# Substitutions in a nanobody designed against a Methanoculleus HEPN domain-containing protein

The target was a HEPN domain-containing protein from Methanoculleus, possibly a single domain of it.

Target sequence: MSYKFQACLSRRGVVKRPASRATVERELAEAKGDLDSAKKSLLESDYKWTIIKAYYSMFHACKSLLFSAGYVEKSHECLIAAIEELFTDRGILPPAIVSDLR

Starting nanobody, numbered sequentially along the chain: QVQLVESGGGLVQAGGSLRLSCAVSGRTSDIILMGWFRQAPGKEREFVATIIVGLGVTLYADSVKGRFTISRDTAKNMVFLQMNSLKIEDTALYYCAVARSSFSTGRPITDDDIYWGQGTQVTVSS

Predicted starting complex, target first:
């Protein structure tokens, strides 16, 4: 367990929460909506909006993964620490996701 | 329990192609991530590609972008890795892996919720 994730648990910046299908599905729907909107912006050559919408799509995707893993974050810093601990340090997601969320 | 069986590895010349397959069986309804890893001799295991199942979004390591494609057949519970333009540095033991959500256990995920196969060897020769 990383020092950053341990600190987040200790200060309750991330808390254990039983996974809820409804909450996970809501975050996935937000991620998909933002992804679809980013694709439309790209086709229209609106690159600034494409980047903004793609960021929020990945942000909601990461929240869906965190909620599926049985945690809820209280801060952006602790979302990042949790994704790193639970997924990227285990190798199942690329480390670039952590830097992209910053 | 989830079981993973990889196939499709072998010897191939640089510039060639291979397609890896991963048959996923058991309790497959709560899988949230499906991916491919590789481990070259003397190196740590590295990420290759993953699918975020709920979105259908694919993510790739920089070293394989544009050359490798991850895909799935949901009806058959299969995950594939199409590897094109193979390089000598792609030589490795390739593992399929999945992560399950905590829905069925009611507790946060641990290493026990990440399942991986035995690996299939890919050797790229000059």
């Amino acid at each position: 367990m990383s020092y950053k994730f341990q600190a987040c648990l200790s200060r309750r910046g991330v808390v254990k929460r039983p996974a809820s299908r409804a909450t996970v599905e809501r975050e996935l729907a937000e991620a998909k909506g933002d992804l679809d909107s980013a694709k439309k912006s790209l086709l229209e050559s609106d690159y600034k909006w494409t980047i903004i919408k793609a960021y929020y799509s990945m942000f909601h995707a990461c929240k869906s993964l965190l909620f599926s893993a049985g945690y809820v974050e209280k801060s952006h810093e602790c979302l990042i620490a949790a994704i790193e601990e639970l997924f990227t340090d285990r190798g199942i997601l690329p480390p670039a996701i952590v830097s992209d969320l910053r | 329990q989830v079981q993973l069986v990889e196939s499709g590895g072998g010897l191939v010349q640089a510039g060639g192609s291979l397609r890896l397959s991963c048959a996923v069986s058991g309790r497959t309804s709560d899988i949230i991530l499906m991916g491919w890893f590789r481990q070259a001799p003397g190196k740590e295991r590295e990420f290759v590609a993953t699918i975020i199942v709920g979105l259908g979004v694919t993510l790739y390591a920089d070293s394989v972008k544009g050359r490798f494609t991850i895909s799935r057949d949901t009806a058959k519970n299969m995950v594939f890795l199409q590897m094109n333009s193979l390089k000598i540095e792609d030589t490795a033991l390739y593992y399929c892996a999945v992560a399950r959500s905590s829905f069925s256990t009611g507790r946060p995920i641990t290493d026990d919720d990440i399942y991986w196969g035995q690996g299939t060897q890919v050797t790229v020769s000059s």

All structures and binding effects described here were computed, not measured.

Trial 1. V57T in CDR2 and I109L in CDR3 together improved predicted binding over the starting design. T57 kept a light contact with target L35 and added one with target M58. L109 retained the backbone hydrogen bond to target A69, while its side chain shifted from target F87 to R90. Elsewhere, binder L55 gained contact with target L35 and binder I114 with target I92. Binder S101 gained a hydrogen bond to the target backbone, while binder T50 and S102 each lost one. Neither substitution could be credited separately, and both entered the baseline, the best design so far.

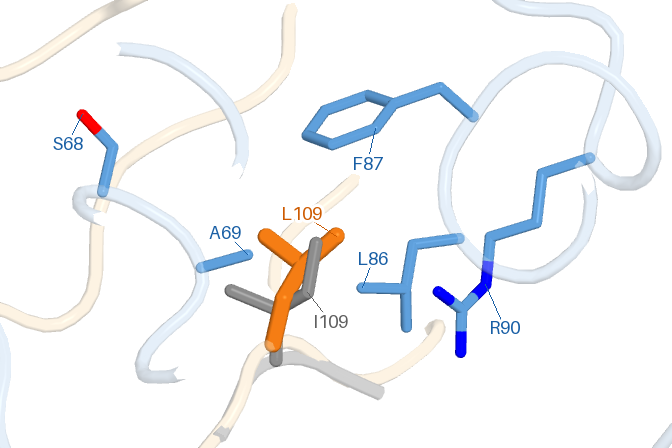
I109L is shown with target S68, A69, L86, F87 and R90, with the old side chain in gray, the new one in orange and target residues in blue. Only one of the repeated predictions is pictured each time, with dashes for its possible hydrogen bonds; the text counts only contacts that most of the models share.

Trial 2. With I114V in CDR3, predicted affinity fell sharply. Isoleucine had rested against both target R90 and I92, whereas valine, one carbon shorter, reached only I92. Binder I32 also lost contact with target F87. The extra carbon probably helped cover the nonpolar stretch of the arginine side chain. The baseline kept I114.

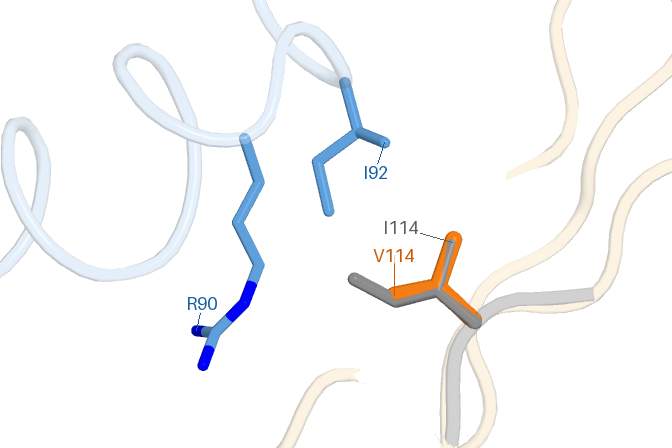
I114V is shown with target R90 and I92.

Trial 3. The CDR1 substitution L33E was predicted to destabilize the complex severely. Leucine had sat against a hydrophobic patch formed by target L65, F87, I92 and L93. The variant adopted a different pose, in which E33 hydrogen-bonded to target Y56. Burying a carboxylate among nonpolar side chains is costly, which probably explains why the original arrangement was lost. L33 was retained.

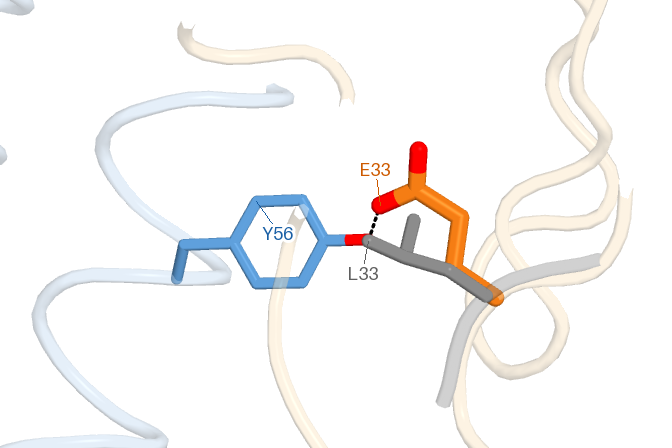
L33E is shown with target Y56, with the old binder laid onto the new pose.

Trial 4. A variant carrying I32L, L55M, P108R and L109F came out far behind in the prediction. It could not be placed reliably on the target, so its contacts were unknown. In the baseline, I32 met target L65, S68 and F87, and L55 lay against target A31, K32 and L35. Binder P108 touched target K16 and Y71, and L109 touched target A69 and R90. An arginine beside target K16 may have been repelled, but any of the substitutions could have been responsible. None was kept.

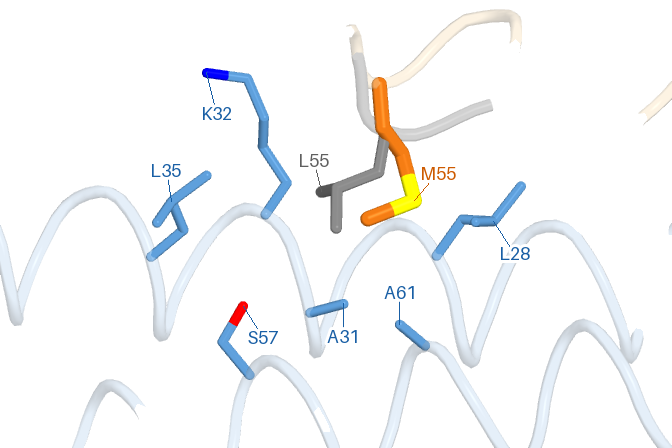
L55M is shown with target L28, A31, K32, L35, S57 and A61, with the variant laid onto the baseline pose.

Trial 5. Predicted binding was greatly reduced by S101I and P108F, both in CDR3. Serine had donated a hydrogen bond to the backbone of target S68. Isoleucine, lacking a hydroxyl, only grazed target A19 and S68. F108 kept the contact with target K16 but exchanged Y71 for G70. Either the lost hydrogen bond or a poorly fitting ring may have mattered, and the baseline was unchanged.

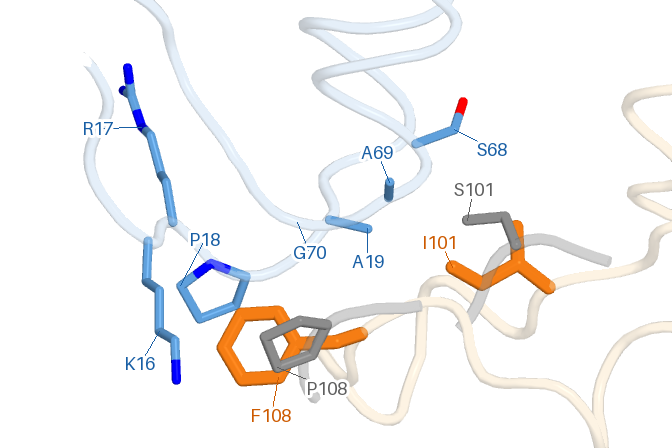
P108F and S101I are shown with target K16, R17, P18, A19, S68, A69 and G70.

Trial 6. L55P in CDR2 was predicted to be very harmful. Leucine had covered target A31, K32 and L35 along a helix, and with proline no dependable binding mode emerged. Proline has less reach and restricts the backbone, so it may have both removed nonpolar contact and distorted the loop. L55 stayed.

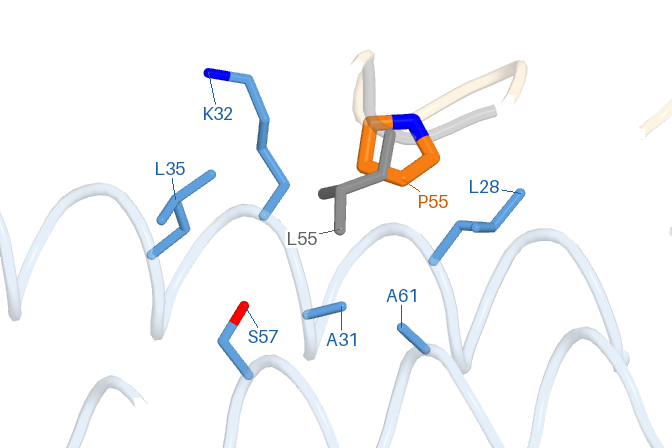
L55P is shown with target L28, A31, K32, L35, S57 and A61, with the variant laid onto the baseline pose.

Trial 7. When D30S, I32Y, L55F and L109F were combined, predicted affinity fell steeply. The position of the nanobody on the target became uncertain. D30S removed the charge that had formed a salt bridge with target R21, and the other substitutions put aromatic rings where aliphatic side chains had contacted the target. Lost charge pairing and crowding were both plausible causes, but could not be separated. The set was discarded.

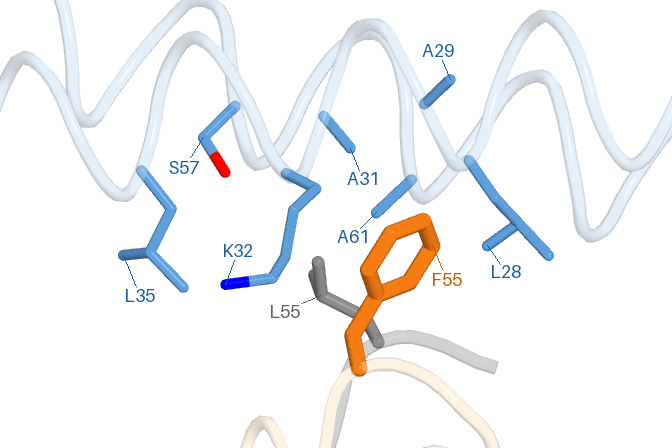
L55F is shown with target L28, A29, A31, K32, L35, S57 and A61, with the variant laid onto the baseline pose.

Trial 8. The single CDR3 substitution D111S reduced predicted binding. Aspartate had formed a salt bridge with target R90, which the shorter, neutral serine merely brushed. Binder F47 also lost contact with target I92, and binder S101 lost its hydrogen bond to target S68. A polar group alone thus appeared not to replace the negative charge, and D111 was kept.

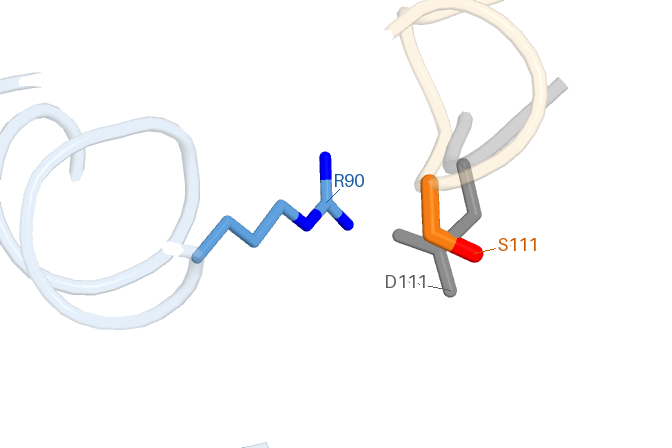
D111S is shown with target R90.

Trial 9. Together, I32L, S101G, F103L and P108K were predicted to destabilize the complex strongly. No trustworthy arrangement of the two proteins was obtained. The baseline F103 ring had spanned target A19, S20, R21 and V24, a surface that leucine might cover less fully. Glycine removed the hydroxyl that bonded to target S68, lysine brought a positive charge to the position facing target K16, and I32L reshaped a side chain next to target L65. Their separate effects were unresolved, and none was carried forward.

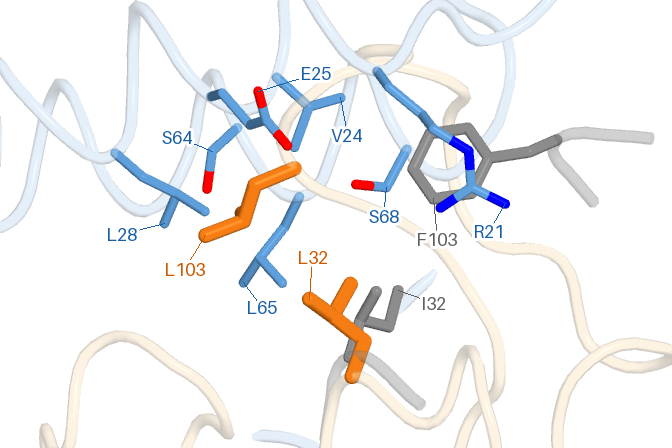
F103L and I32L are shown with target R21, V24, E25, L28, S64, L65 and S68, with the variant laid onto the baseline pose.

Trial 10. The pair L33W and S101R came out far behind the baseline in the prediction. The model did not settle on a convincing complex. Tryptophan may have been too large for the space leucine filled among target L65, F87, I92 and L93. Arginine likewise replaced a small hydrogen-bonding residue that lay close to the backbone of target S68. Both were dropped.

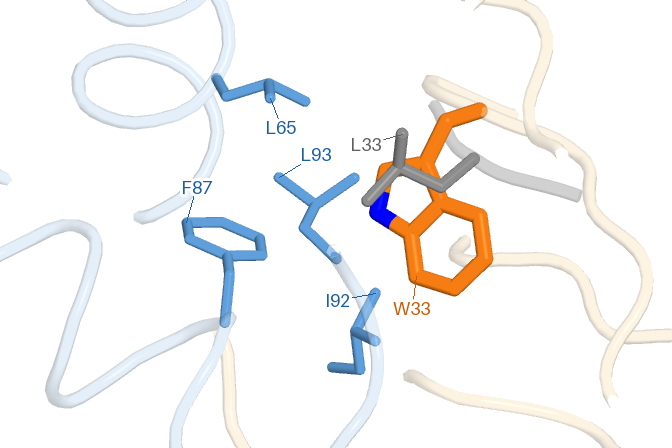
L33W is shown with target L65, F87, I92 and L93.

Trial 11. With A99L in CDR3, predicted affinity rose. Alanine had made only marginal contact with target I92, while the longer leucine rested against the ring of target F87. Contacts were also lost between binder I32 and target L65 and F87, and between binder L33 and target I92. Leucine probably filled space over the hydrophobic patch well enough to outweigh those losses. L99 joined the baseline.

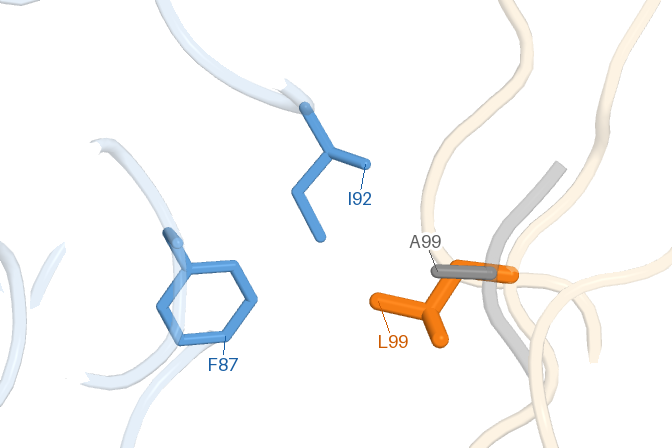
A99L is shown with target F87 and I92.

Trial 12. T105S in CDR3 left predicted binding essentially unchanged. Neither threonine nor serine made a persistent contact with the target, so the missing methyl group probably had little to contribute. The baseline retained T105.

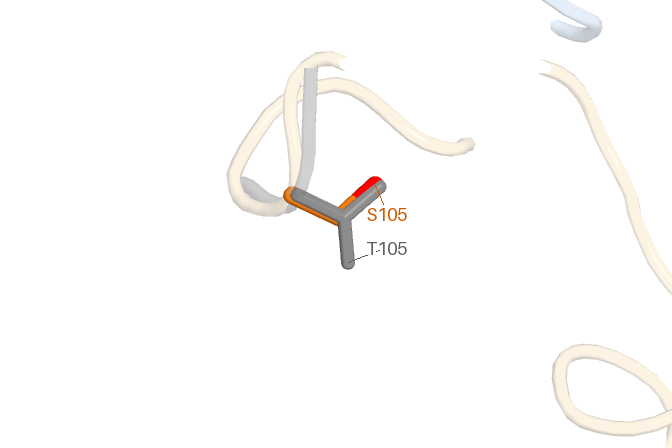
T105S is shown, with no target residue close enough to be drawn.

Trial 13. V53A in CDR2 with D111K in CDR3 was predicted to be highly harmful. Alanine gave up a faint contact with target L28. K111 lost the salt bridge and only skimmed target R90, now setting like charges near each other. Binder I32 and L33 regained contact with target L65 and I92, respectively, without offsetting the change. Given trial 8, the charge reversal was the likelier cause, although V53A was not tested alone. Neither was kept.

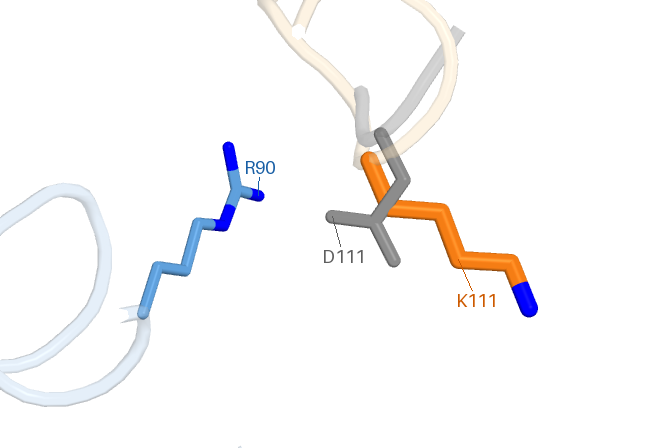
D111K is shown with target R90.

Trial 14. The combination of M34A, R100L, S102E and P108V came out ahead in the prediction. Positions 34 and 100 had no lasting target contact before or after. E102 gave up serine's hydrogen bonds to the backbone of target S68 and only lightly touched target A19. V108 kept target K16 and Y71 and added G70. New hydrogen bonds linked the binder S29 backbone to target R21, and the binder S104 backbone to that of target A19. The loops may have settled into a better fit, but no single substitution could be credited. All four entered the baseline.

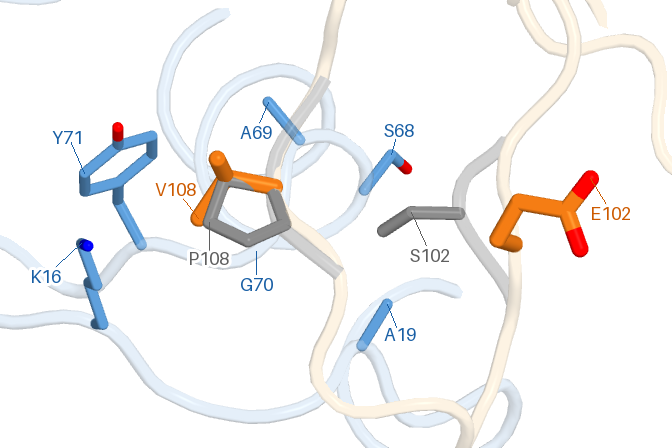
P108V and S102E are shown with target K16, A19, S68, A69, G70 and Y71.

Trial 15. Predicted affinity fell markedly with S29A, L99I, S101D and S104A. A29 lost the hydrogen bond to target R21, and A104 lost the one to target A19. Both had involved the binder backbone, suggesting a shift in the loops. D101 still touched target S68 but no longer bonded to its backbone. I99 kept target F87 and added I92, and binder T50 gained target L93. The lost hydrogen bonds probably outweighed these nonpolar gains, and the baseline stood.

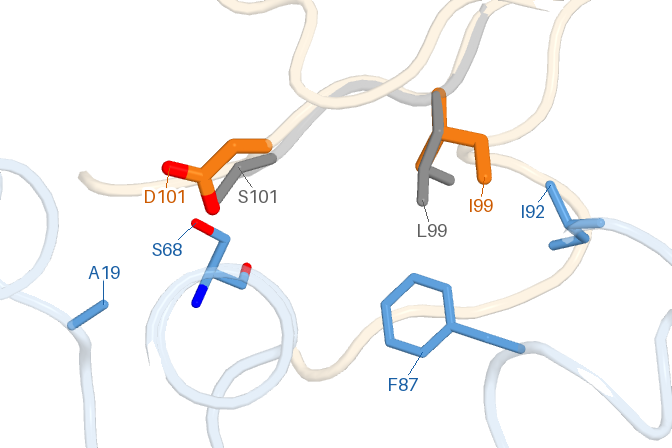
L99I and S101D are shown with target A19, S68, F87 and I92.

Trial 16. V108Y in CDR3 was predicted to destabilize the complex. Valine had fitted against target K16, G70 and Y71, whereas tyrosine touched K16 and G70 but lost Y71. Phenylalanine had shown the same pattern in trial 5, suggesting that an aromatic ring fits this site less well than a compact side chain. V108 was retained.

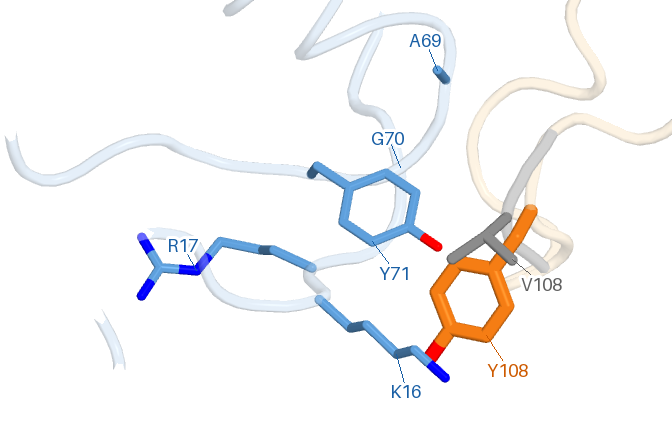
V108Y is shown with target K16, R17, A69, G70 and Y71.

The best design overall came from trial 14 and carried M34A, V57T, A99L, R100L, S102E, P108V and I109L. Its predicted binding was greatly improved over the start, and its interface was modelled with confidence.

Final nanobody: QVQLVESGGGLVQAGGSLRLSCAVSGRTSDIILAGWFRQAPGKEREFVATIIVGLGTTLYADSVKGRFTISRDTAKNMVFLQMNSLKIEDTALYYCAVLLSEFSTGRVLTDDDIYWGQGTQVTVSS

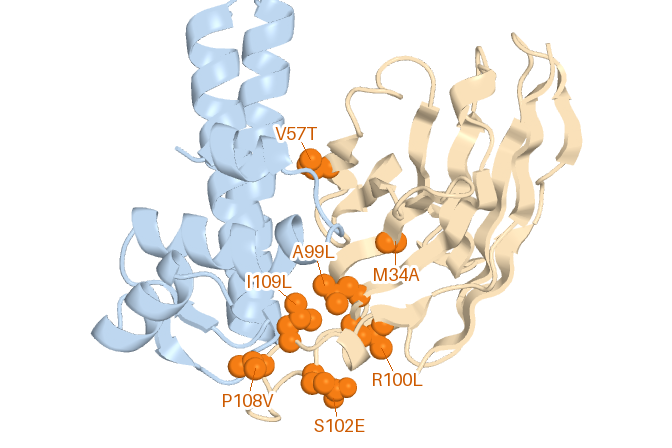
The whole final complex is shown with the target in pale blue, the binder in pale orange and side chains that differ from the start as orange spheres.

The predictions favored nonpolar coverage of target L65, F87, I92, L93 and P94, supplied by binder L33 and L99 together with F37, F47 and L59. Leucine was preferred to alanine at binder position 99, and to proline at position 55, which faced target A31 and K32. Isoleucine was preferred to valine at 114, although it was not among the main contacts of the final model. Binder F103 covered target A19 to R21 and V24, compact V108 suited target K16, G70 and Y71, and L109 lay against target A69, F87 and R90.

Around these contacts, the favored design placed aspartates at binder positions 111 and 30 opposite target R90 and R21, with only D111 tested alone. It also used the small hydroxyl-bearing S101 against target S68, and backbone hydrogen bonds from binder S29, S104 and L109 to target R21, A19 and A69.

The predictions argued against an acidic residue at binder position 33, proline at 55, loss of the negative charge at 111 and an aromatic ring at 108. Larger side chains at 33 or 101, aromatic rings at 32, 55 or 109, and positive charge at 108 also accompanied poor predicted binding, but only in combinations, so the case against them was weaker.